An aspartate sits in a loop of the target, an NlpE C-terminal OB domain-containing protein from Acinetobacter, among serines and an arginine. Nearby strands offer a different surface, where aliphatic side chains mix with amides. The starting binder, a nanobody, meets the loop mainly with CDR2 and the strands with CDR3. Every structure and binding outcome here comes from computation, and none has been measured.

Target sequence: MMDTPDTANALDWVGTYQGVLPCHDCSGIDTELELTLDHHFVLKQKILGKSNNNYVNEVKGSFQFLNGSDQMIQLDSSGDSRIYYIGAQFIEMRGDKGQVLDQPESNFKLTKSLE

Starting nanobody: QVQLVESGGGLVQAGDSLRLSCAASGRTFGIFAMAWFRQAPGKEREFVAAIKLYSGNTYYADSVRGRFTISKDNAKNTVNLRMNSLKSEDTAIYYCAAADIALTLDSIPRELFSYWGQGTQVTVSS

This is the structural model for those sequences.
């Protein structure tokens, strides 16, 4: 067993996060983001409530923690370089400079799945 | 509410250049990609070019590769299509579109795009 400085902290953020993100011309984007210990991700997206097409998409890639942060990650170009904040049992999609997307009635948090 | 407004269409001669612009307004932070599609009379709407909004990666239909350039202007929240060496075959209504999900394929089906502009006419005469 390899003992690294971040092993216990890594278990706090490793896992699958789920939620329904905003969509203008649909009911929402059913979103699942899995983060693994080796700094890879799997992003699954499903457009909800669109007639004739509930597209399901799966993107895989790597991520890295942004400099000076143990709670900000950035996906590689396969994930459009999107930035997420890692909170307690959730992650939150952020703007291109890490800023909170402060919009009324908008929810950009994905909640960590139990098991 | 995402609204897309195209501009820059018109009548030009073969060999000319045009620049199309698409202004995006509303809640755009969840948009992963923007694209141009076109529809000639009597034909299906076809993919022209796409750009991923954060990474900037671009993709082009084979029929326009090397002649058209898609780019984004973050300061103006716009996506542009520079069209060089225009041919009569480029005559079409050009539509701006936006996608809520990440692009993963070399082919870009129109079904990935949830938001569409009204279109701008480009006519290339001989």
């Amino acid at each position: 067993m390899m003992d690294t400085p971040d092993t216990a902290n890594a278990l706090d953020w490793v896992g699958t996060y789920q939620g329904v993100l905003p969509c203008h011309d649909c009911s929402g984007i059913d979103t699942e983001l899995e983060l693994t210990l080796d700094h890879h991700f799997v992003l699954k997206q499903k457009i909800l409530g669109k007639s004739n097409n509930n597209y399901v998409n799966e993107v895989k890639g790597s991520f890295q923690f942004l400099n000076g942060s143990d709670q900000m990650i950035q996906l590689d170009s396969s994930g459009d370089s999107r930035i997420y904040y890692i909170g307690a049992q959730f992650i939150e999609m952020r703007g291109d400079k890490g800023q909170v997307l402060d919009q009324p009635e908008s929810n950009f948090k994905l909640t960590k799945s139990l098991e | 509410q995402v609204q897309l407004v195209e501009s820059g269409g018109g009548l030009v001669q073969a060999g000319d250049s045009l620049r199309l612009s698409c202004a995006a307004s509303g809640r755009t932070f969840g948009i992963f990609a923007m694209a141009w599609f076109r529809q000639a009379p009597g034909k299906e709407r076809e993919f022209v070019a796409a750009i991923k909004l954060y990474s900037g990666n671009t993709y082009y239909a084979d029929s326009v590769r090397g002649r058209f350039t898609i780019s984004k202007d973050n300061a103006k929240n716009t996506v542009n299509l520079r069209m060089n060496s225009l041919k009569s075959e480029d005559t079409a209504i050009y539509y701006c579109a936006a996608a809520d999900i990440a692009l993963t394929l070399d082919s870009i089906p129109r079904e990935l795009f949830s938001y569409w502009g009204q279109g701008t006419q480009v006519t290339v005469s001989s």

Numbering runs sequentially along each chain and follows no antibody scheme. Each design is built on and compared with the baseline, the best sequence so far.

Design 1 is p.Ile101Leu/p.Ser114Thr, both in CDR3. Binder Ile101 rests on target Ile29, Gln45, Ile47 and Asn57, while binder Ser114 only grazes the surface. According to the prediction, the pair makes the binder worse at holding the target, and it is dropped. No reliable pose emerges. Leucine branches farther from the backbone than isoleucine and may fit the strands less well, though the threonine could also contribute.

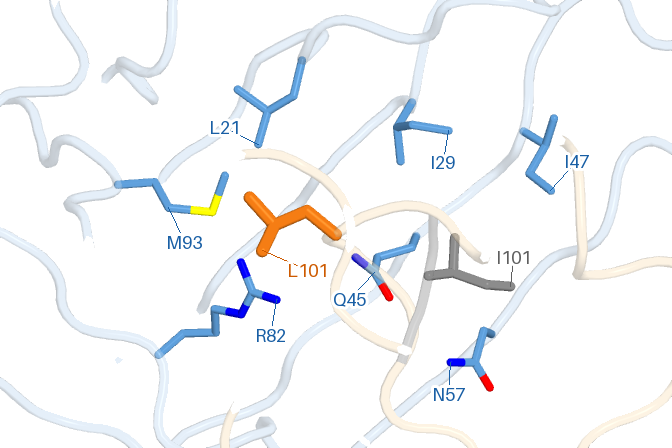
The p.Ile101Leu variant is laid onto the earlier pose, with the old side chain gray, the new one orange, and target residues including Ile29, Gln45 and Ile47 blue. Here and below, any dashes link polar atoms that lie close in one sampled model; a bond that most other predictions lack is treated as absent in the text.

Design 2 is p.Tyr54Phe/p.Glu111His. In CDR2, Tyr54 lies against target Asp80, Ser81, Arg82, Gly95 and Asp96, hydrogen bonding to the Asp96 backbone. Glu111 in CDR3 has no steady partner. Introducing these substitutions is expected to lower binding, so the baseline stands. The new pose is uncertain, but phenylalanine lacks the tyrosine hydroxyl, which may matter among these polar loops.

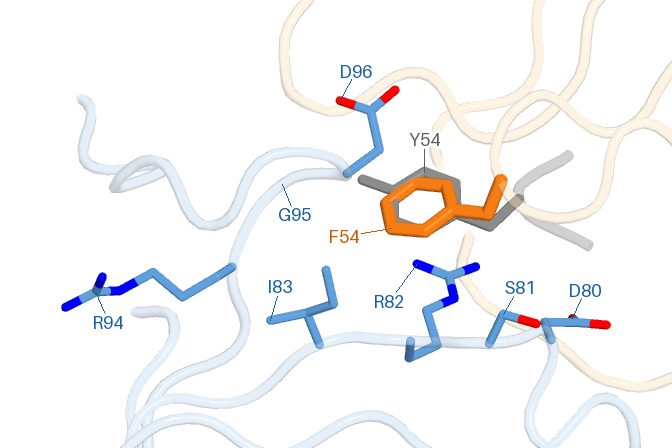
The p.Tyr54Phe substitution is shown with target Asp80, Arg82 and Asp96.

Design 3, p.Phe29Val/p.Tyr54Lys, replaces the same tyrosine along with CDR1 Phe29, which leans on target Leu101, Gln103 and Phe108. The double substitution severely compromises predicted affinity and is discarded. The binder cannot be placed with confidence. Removing both aromatic rings plausibly costs packing at two separate patches.

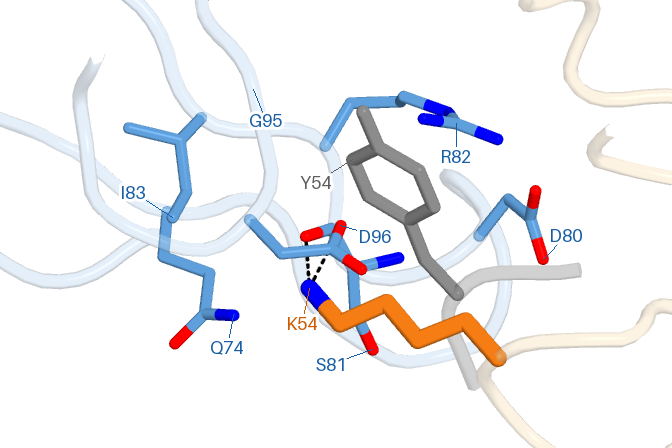
The p.Tyr54Lys substitution appears beside target Asp80, Arg82 and Gly95.

Design 4, p.Lys52Leu/p.Tyr54Asn, again removes the tyrosine, together with CDR2 Lys52, which brushes target Ser77, Ser78 and Asp80. In the model, the binder is about as good as before at holding the target, and the baseline is kept. Binder Leu52 now meets target Asp80, and binder Asn54 hydrogen bonds to the target backbone at Asp80 and Ser81. The pose shifts, and CDR1 loses its bonds to target Arg82. The new contacts may offset these losses.

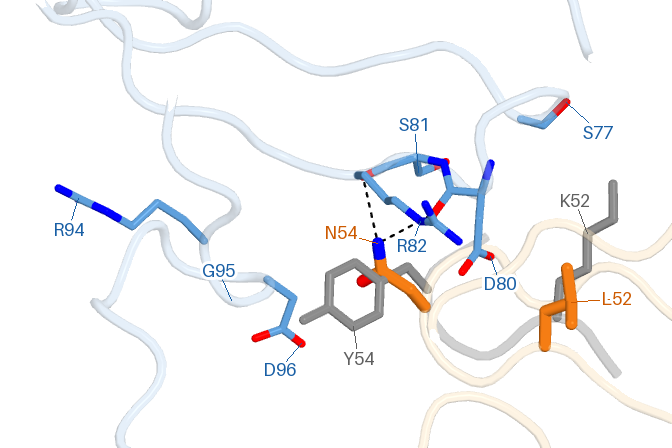
The p.Lys52Leu/p.Tyr54Asn pair is shown with target Ser77, Asp80 and Ser81.

Design 5 is p.Thr104Tyr/p.Leu112Gly, in CDR3. Binder Thr104 hydrogen bonds to target Asn57 and touches Val59, while binder Leu112 rests on target Tyr55. Introducing the pair leaves computed binding essentially intact, and it is not adopted. In a shifted pose, the new tyrosine reaches target Leu43, Leu75 and Met93 and bonds to Tyr84. The glycine makes no lasting contact, and CDR1 again loses its bonds to target Arg82, so gains and losses appear to cancel.

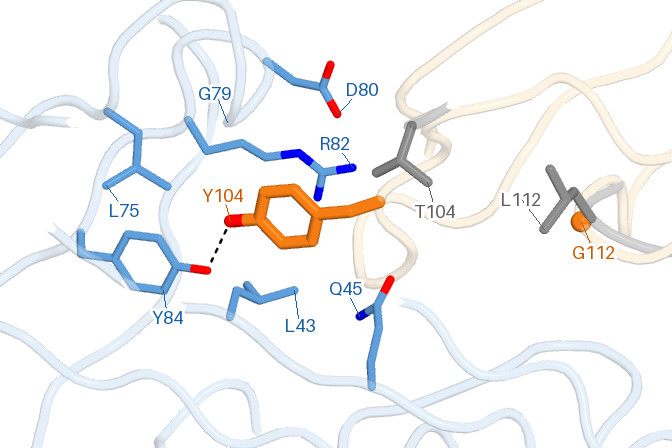
For p.Thr104Tyr/p.Leu112Gly, the old binder is laid onto the new pose near target Leu43, Leu75 and Tyr84.

Design 6 is p.Asp100Ser/p.Ala102Val. In CDR3, Asp100 touches target Ile29, and the backbone of binder Ala102 hydrogen bonds to target Gln45 and Asn57. The combination compromises predicted affinity and is set aside. No dependable pose is available. A backbone held so near the strands may leave little room for valine, although the loss of the aspartate could matter too.

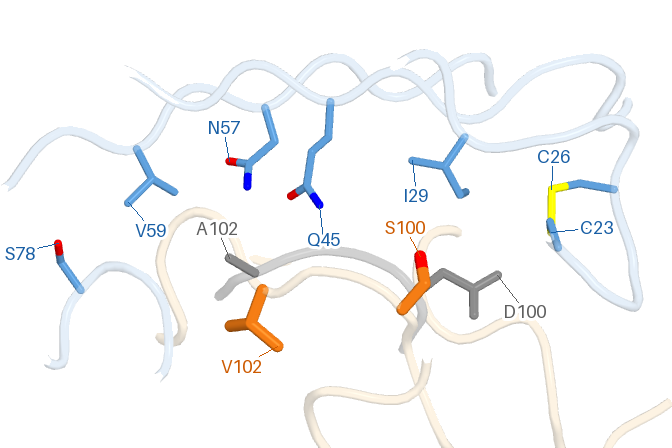
The p.Asp100Ser/p.Ala102Val variant is laid onto the earlier pose by target Ile29, Gln45 and Asn57.

Design 7, p.Lys52Gln/p.Ile101Val, changes the lysine that skims the target's Asp80 loop and the isoleucine seated on its strands. According to the prediction, this makes the binder better at holding the target, and it becomes the baseline. Binder Gln52 hydrogen bonds to the backbone of target Ser77 and lies against Asp80. Binder Val101 keeps target Ile29, Gln45 and Ile47 but gives up Asn57, while binder Ser55 adds a backbone bond to target Asp80. A closer fit to the loop is a likely reason, but neither substitution can be credited alone.

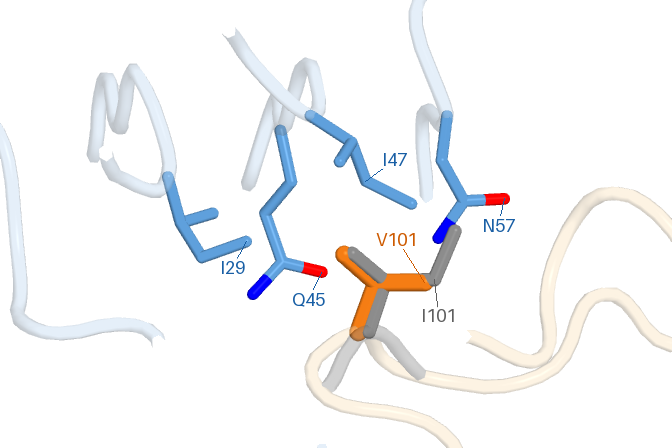
The p.Ile101Val substitution is shown among target Ile29, Gln45, Ile47 and Asn57.

Design 8 is p.Phe32Ala/p.Tyr115Met. CDR1 Phe32 covers target Asp80, Arg82 and Met93. CDR3 Tyr115 contacts target His24 and Asp25 and bonds to the His24 backbone. Introducing both is predicted to leave binding roughly intact, and the baseline stays. The alanine scarcely reaches the target, and the methionine retains only packing with His24. Binder Ile31 and Asp100 also gain contact with that histidine, perhaps compensating.

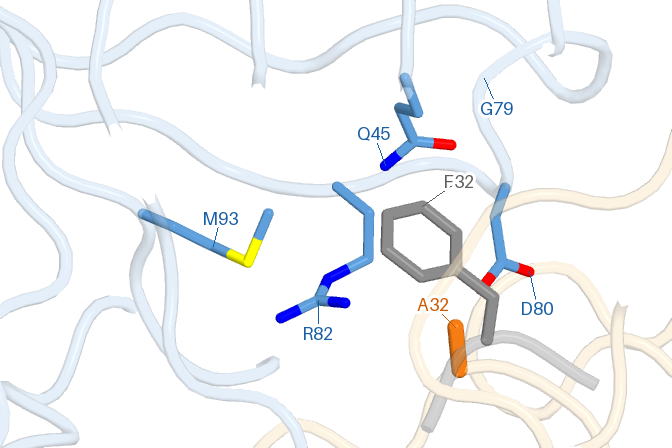
The p.Phe32Ala substitution appears with target Asp80, Arg82 and Met93.

Design 9, p.Tyr54Lys/p.Val101Gly, replaces the ring spanning the target's Asp80 and Asp96 loops and the valine on its strands. These substitutions sharply compromise modelled affinity and are not kept. With no trustworthy pose, the cause must be inferred: glycine offers no side chain to the target's isoleucines, and lysine may sit poorly beside target Arg82.

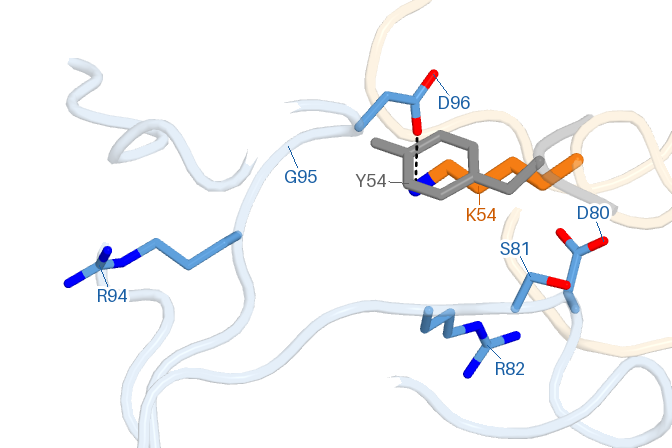
The p.Tyr54Lys substitution is drawn with target Asp80, Arg82, Arg94 and Asp96.

Design 10 is p.Phe29Arg/p.Leu53Ile. In this baseline, binder Phe29 contacts target His24, Leu101, Gln103 and Phe108, whereas CDR2 Leu53 hardly meets target Asp80. By the prediction, the binder becomes much worse at holding the target, and the pair is dropped. Its placement is unresolved. A charged arginine probably suits the target's leucine and phenylalanine less well than a nonpolar ring does.

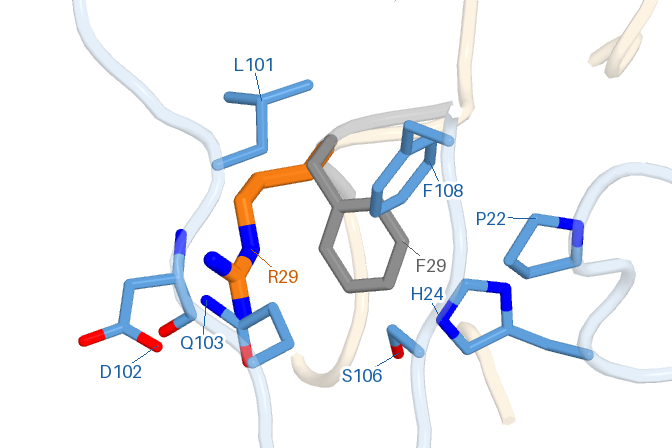
The p.Phe29Arg variant is laid onto the earlier pose near target Leu101, Gln103 and Phe108.

Design 11, p.Phe32Tyr/p.Val101Ile, adds a hydroxyl to the ring over target Asp80 and Arg82 and returns the strand-facing valine to isoleucine. Introducing them leaves expected binding about the same, so the baseline holds. Binder Tyr32 hydrogen bonds to target Gln45, and binder Ile101 extends to target Tyr55 and Asn57. The added contacts bring no clear benefit, which suggests that either valine or isoleucine can serve here.

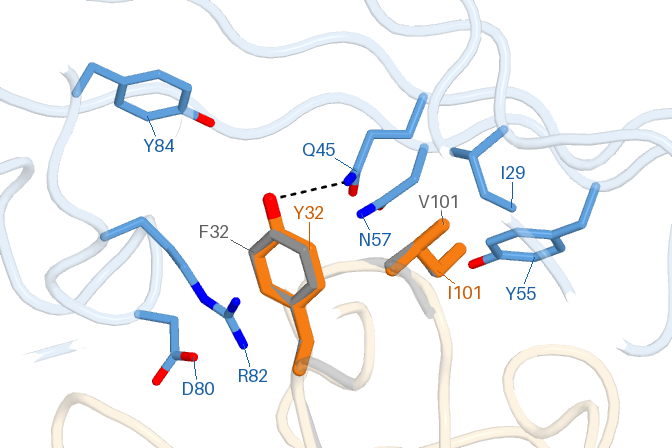
The p.Phe32Tyr/p.Val101Ile pair is shown with target Gln45, Tyr55, Asn57 and Arg82.

Design 12 is p.Ser55Leu/p.Ala102Thr. CDR2 Ser55 bonds to target Asp80 through both side chain and backbone. Binder Ala102 bonds to target Gln45 and Asn57 and touches Val59. The double substitution greatly compromises computed affinity and is discarded. The model settles on no firm pose. Leucine cannot reproduce the serine's hydroxyl bond, and threonine may crowd the strands.

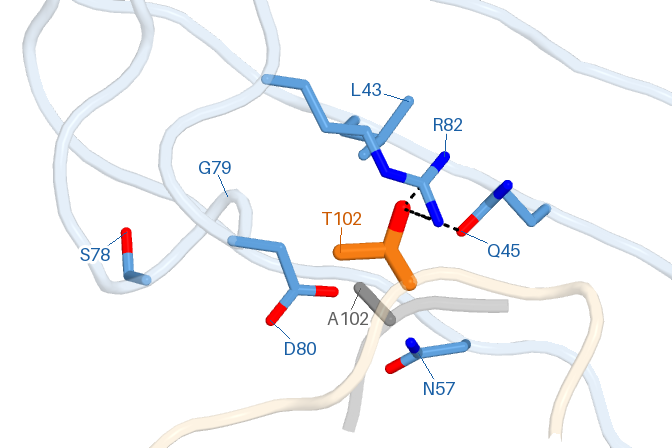
The p.Ala102Thr substitution appears beside target Leu43, Gln45 and Asn57.

Design 13, p.Gln52His/p.Ala102Tyr, alters the same alanine and the glutamine that bonds to target Ser77. According to the prediction, it makes the binder far worse at holding the target, and the baseline remains. The new contacts cannot be assigned reliably. As with valine and threonine, crowding at binder position 102 is plausible, though histidine may also disturb the fit to the loop.

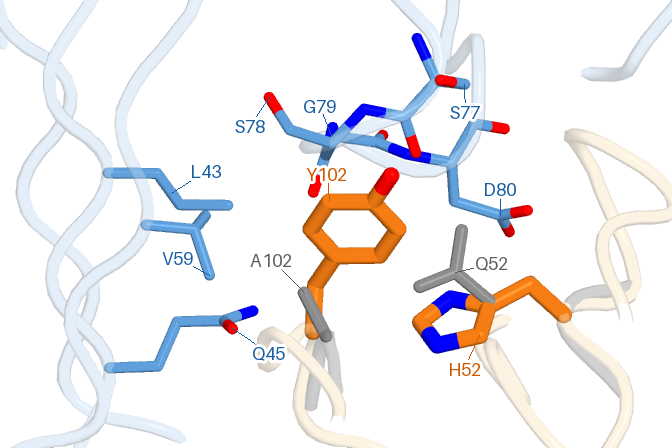
The p.Gln52His/p.Ala102Tyr variant is laid onto the earlier pose by target Gln45, Val59 and Ser77.

Design 14 is p.Leu53Tyr/p.Val101Tyr. The leucine only grazes target Asp80, while the valine sits on target Ile29, Gln45 and Ile47. Introducing the tyrosines is predicted to lower binding, and neither is kept. Binder Tyr53 stays peripheral, and binder Tyr101 trades target Gln45 for Cys23. The pose shifts, and binder Val2 and Arg27 lose contact with target His24. The ring at position 101 may be too bulky for the original seat.

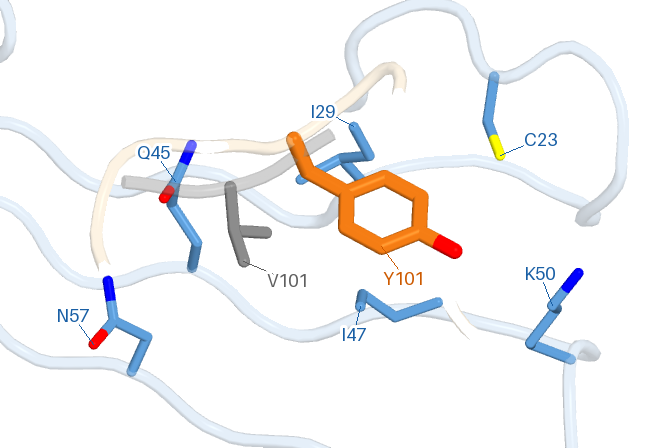
The p.Val101Tyr substitution is shown with target Cys23, Ile29 and Ile47.

Design 15, p.Phe29Asn/p.Asp100Tyr, replaces the ring on the target's Leu101 and Phe108 patch and the aspartate beside target Ile29. The pair compromises predicted affinity and is set aside. Binder Asn29 keeps only target Phe108, while binder Tyr100 meets target Pro22 and Ile29. Binder Val2 and Arg27 again release target His24. Reduced nonpolar packing at binder position 29 would fit the valine and arginine results as well.

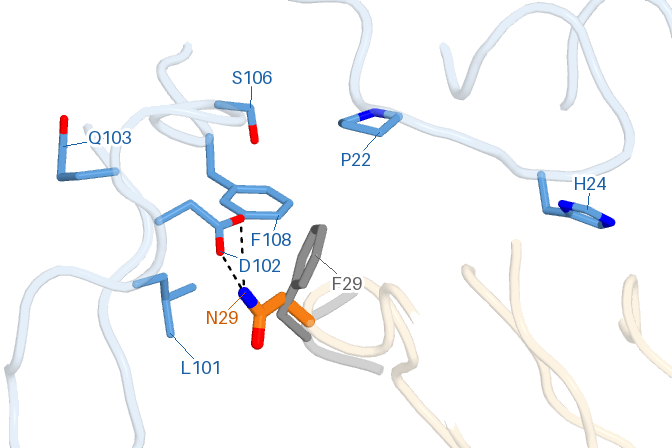
The p.Phe29Asn substitution appears with target His24, Leu101, Gln103 and Phe108.

Design 16 is p.Thr104Ser/p.Leu112Ala. In the current baseline both CDR3 residues make only glancing contact, the threonine with target Asn57, Glu58 and Val59 and the leucine with target Ile47. According to the prediction, the pair makes the binder better at holding the target, and it becomes the baseline. Binder Ser104 remains marginal, but binder Ala112 and Val101 settle on target Tyr55. Binder Ile31 and Asp100 take over from binder Tyr115 against target His24. Smaller side chains may let CDR3 sit closer, though their separate effects are unknown.

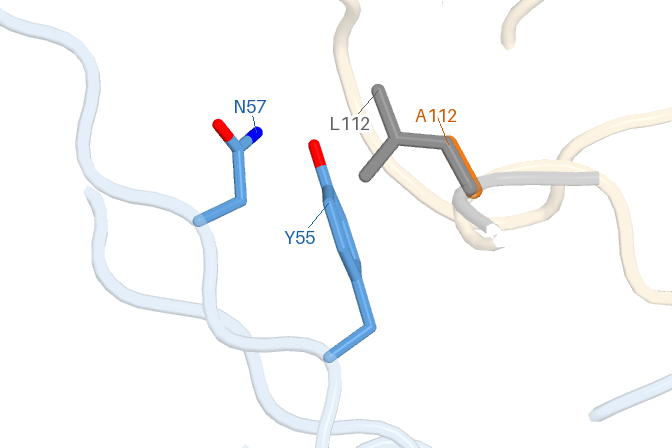
The p.Leu112Ala substitution is shown with target Tyr55 and Asn57.

The best design overall is therefore design 16, carrying p.Lys52Gln/p.Ile101Val/p.Thr104Ser/p.Leu112Ala. It is predicted to bind far better than the starting nanobody, with moderate confidence in the modelled interface.

Final sequence: QVQLVESGGGLVQAGDSLRLSCAASGRTFGIFAMAWFRQAPGKEREFVAAIQLYSGNTYYADSVRGRFTISKDNAKNTVNLRMNSLKSEDTAIYYCAAADVALSLDSIPREAFSYWGQGTQVTVSS

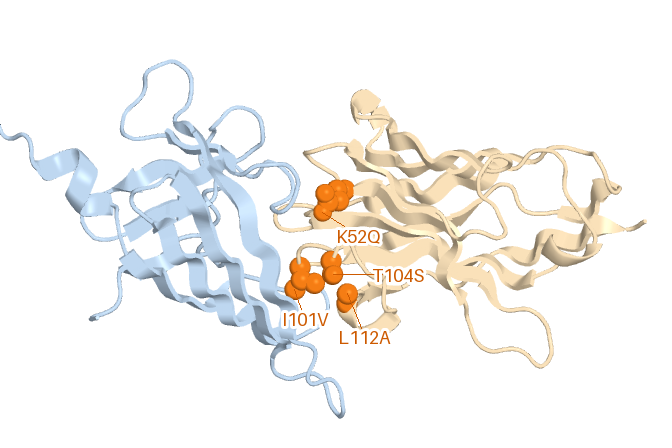
The whole final complex shows the target in pale blue and the binder in pale orange, with side chains that differ from the start as orange spheres.

Because all substitutions come in pairs, the preferences of single positions are inferences. Around target Asp80, the predictions favor hydrogen-bonding side chains in CDR2: glutamine at 52, tyrosine at 54 and serine at 55. Asparagine at 54 is tolerated alongside leucine at 52. Against the target's strands, they favor valine or isoleucine at binder position 101 and alanine at 102, whose backbone bonds to target Gln45 and Asn57. They also favor keeping binder Phe29 on target Leu101 and Phe108, and pairing serine at binder position 104 with alanine at 112. Binder positions 32 and 115 are more forgiving.

The predictions weigh against binders with phenylalanine or lysine at 54, leucine at 55, a smaller or charged residue at 29, or leucine, glycine or tyrosine at 101. They likewise favor avoiding side chains larger than alanine at 102.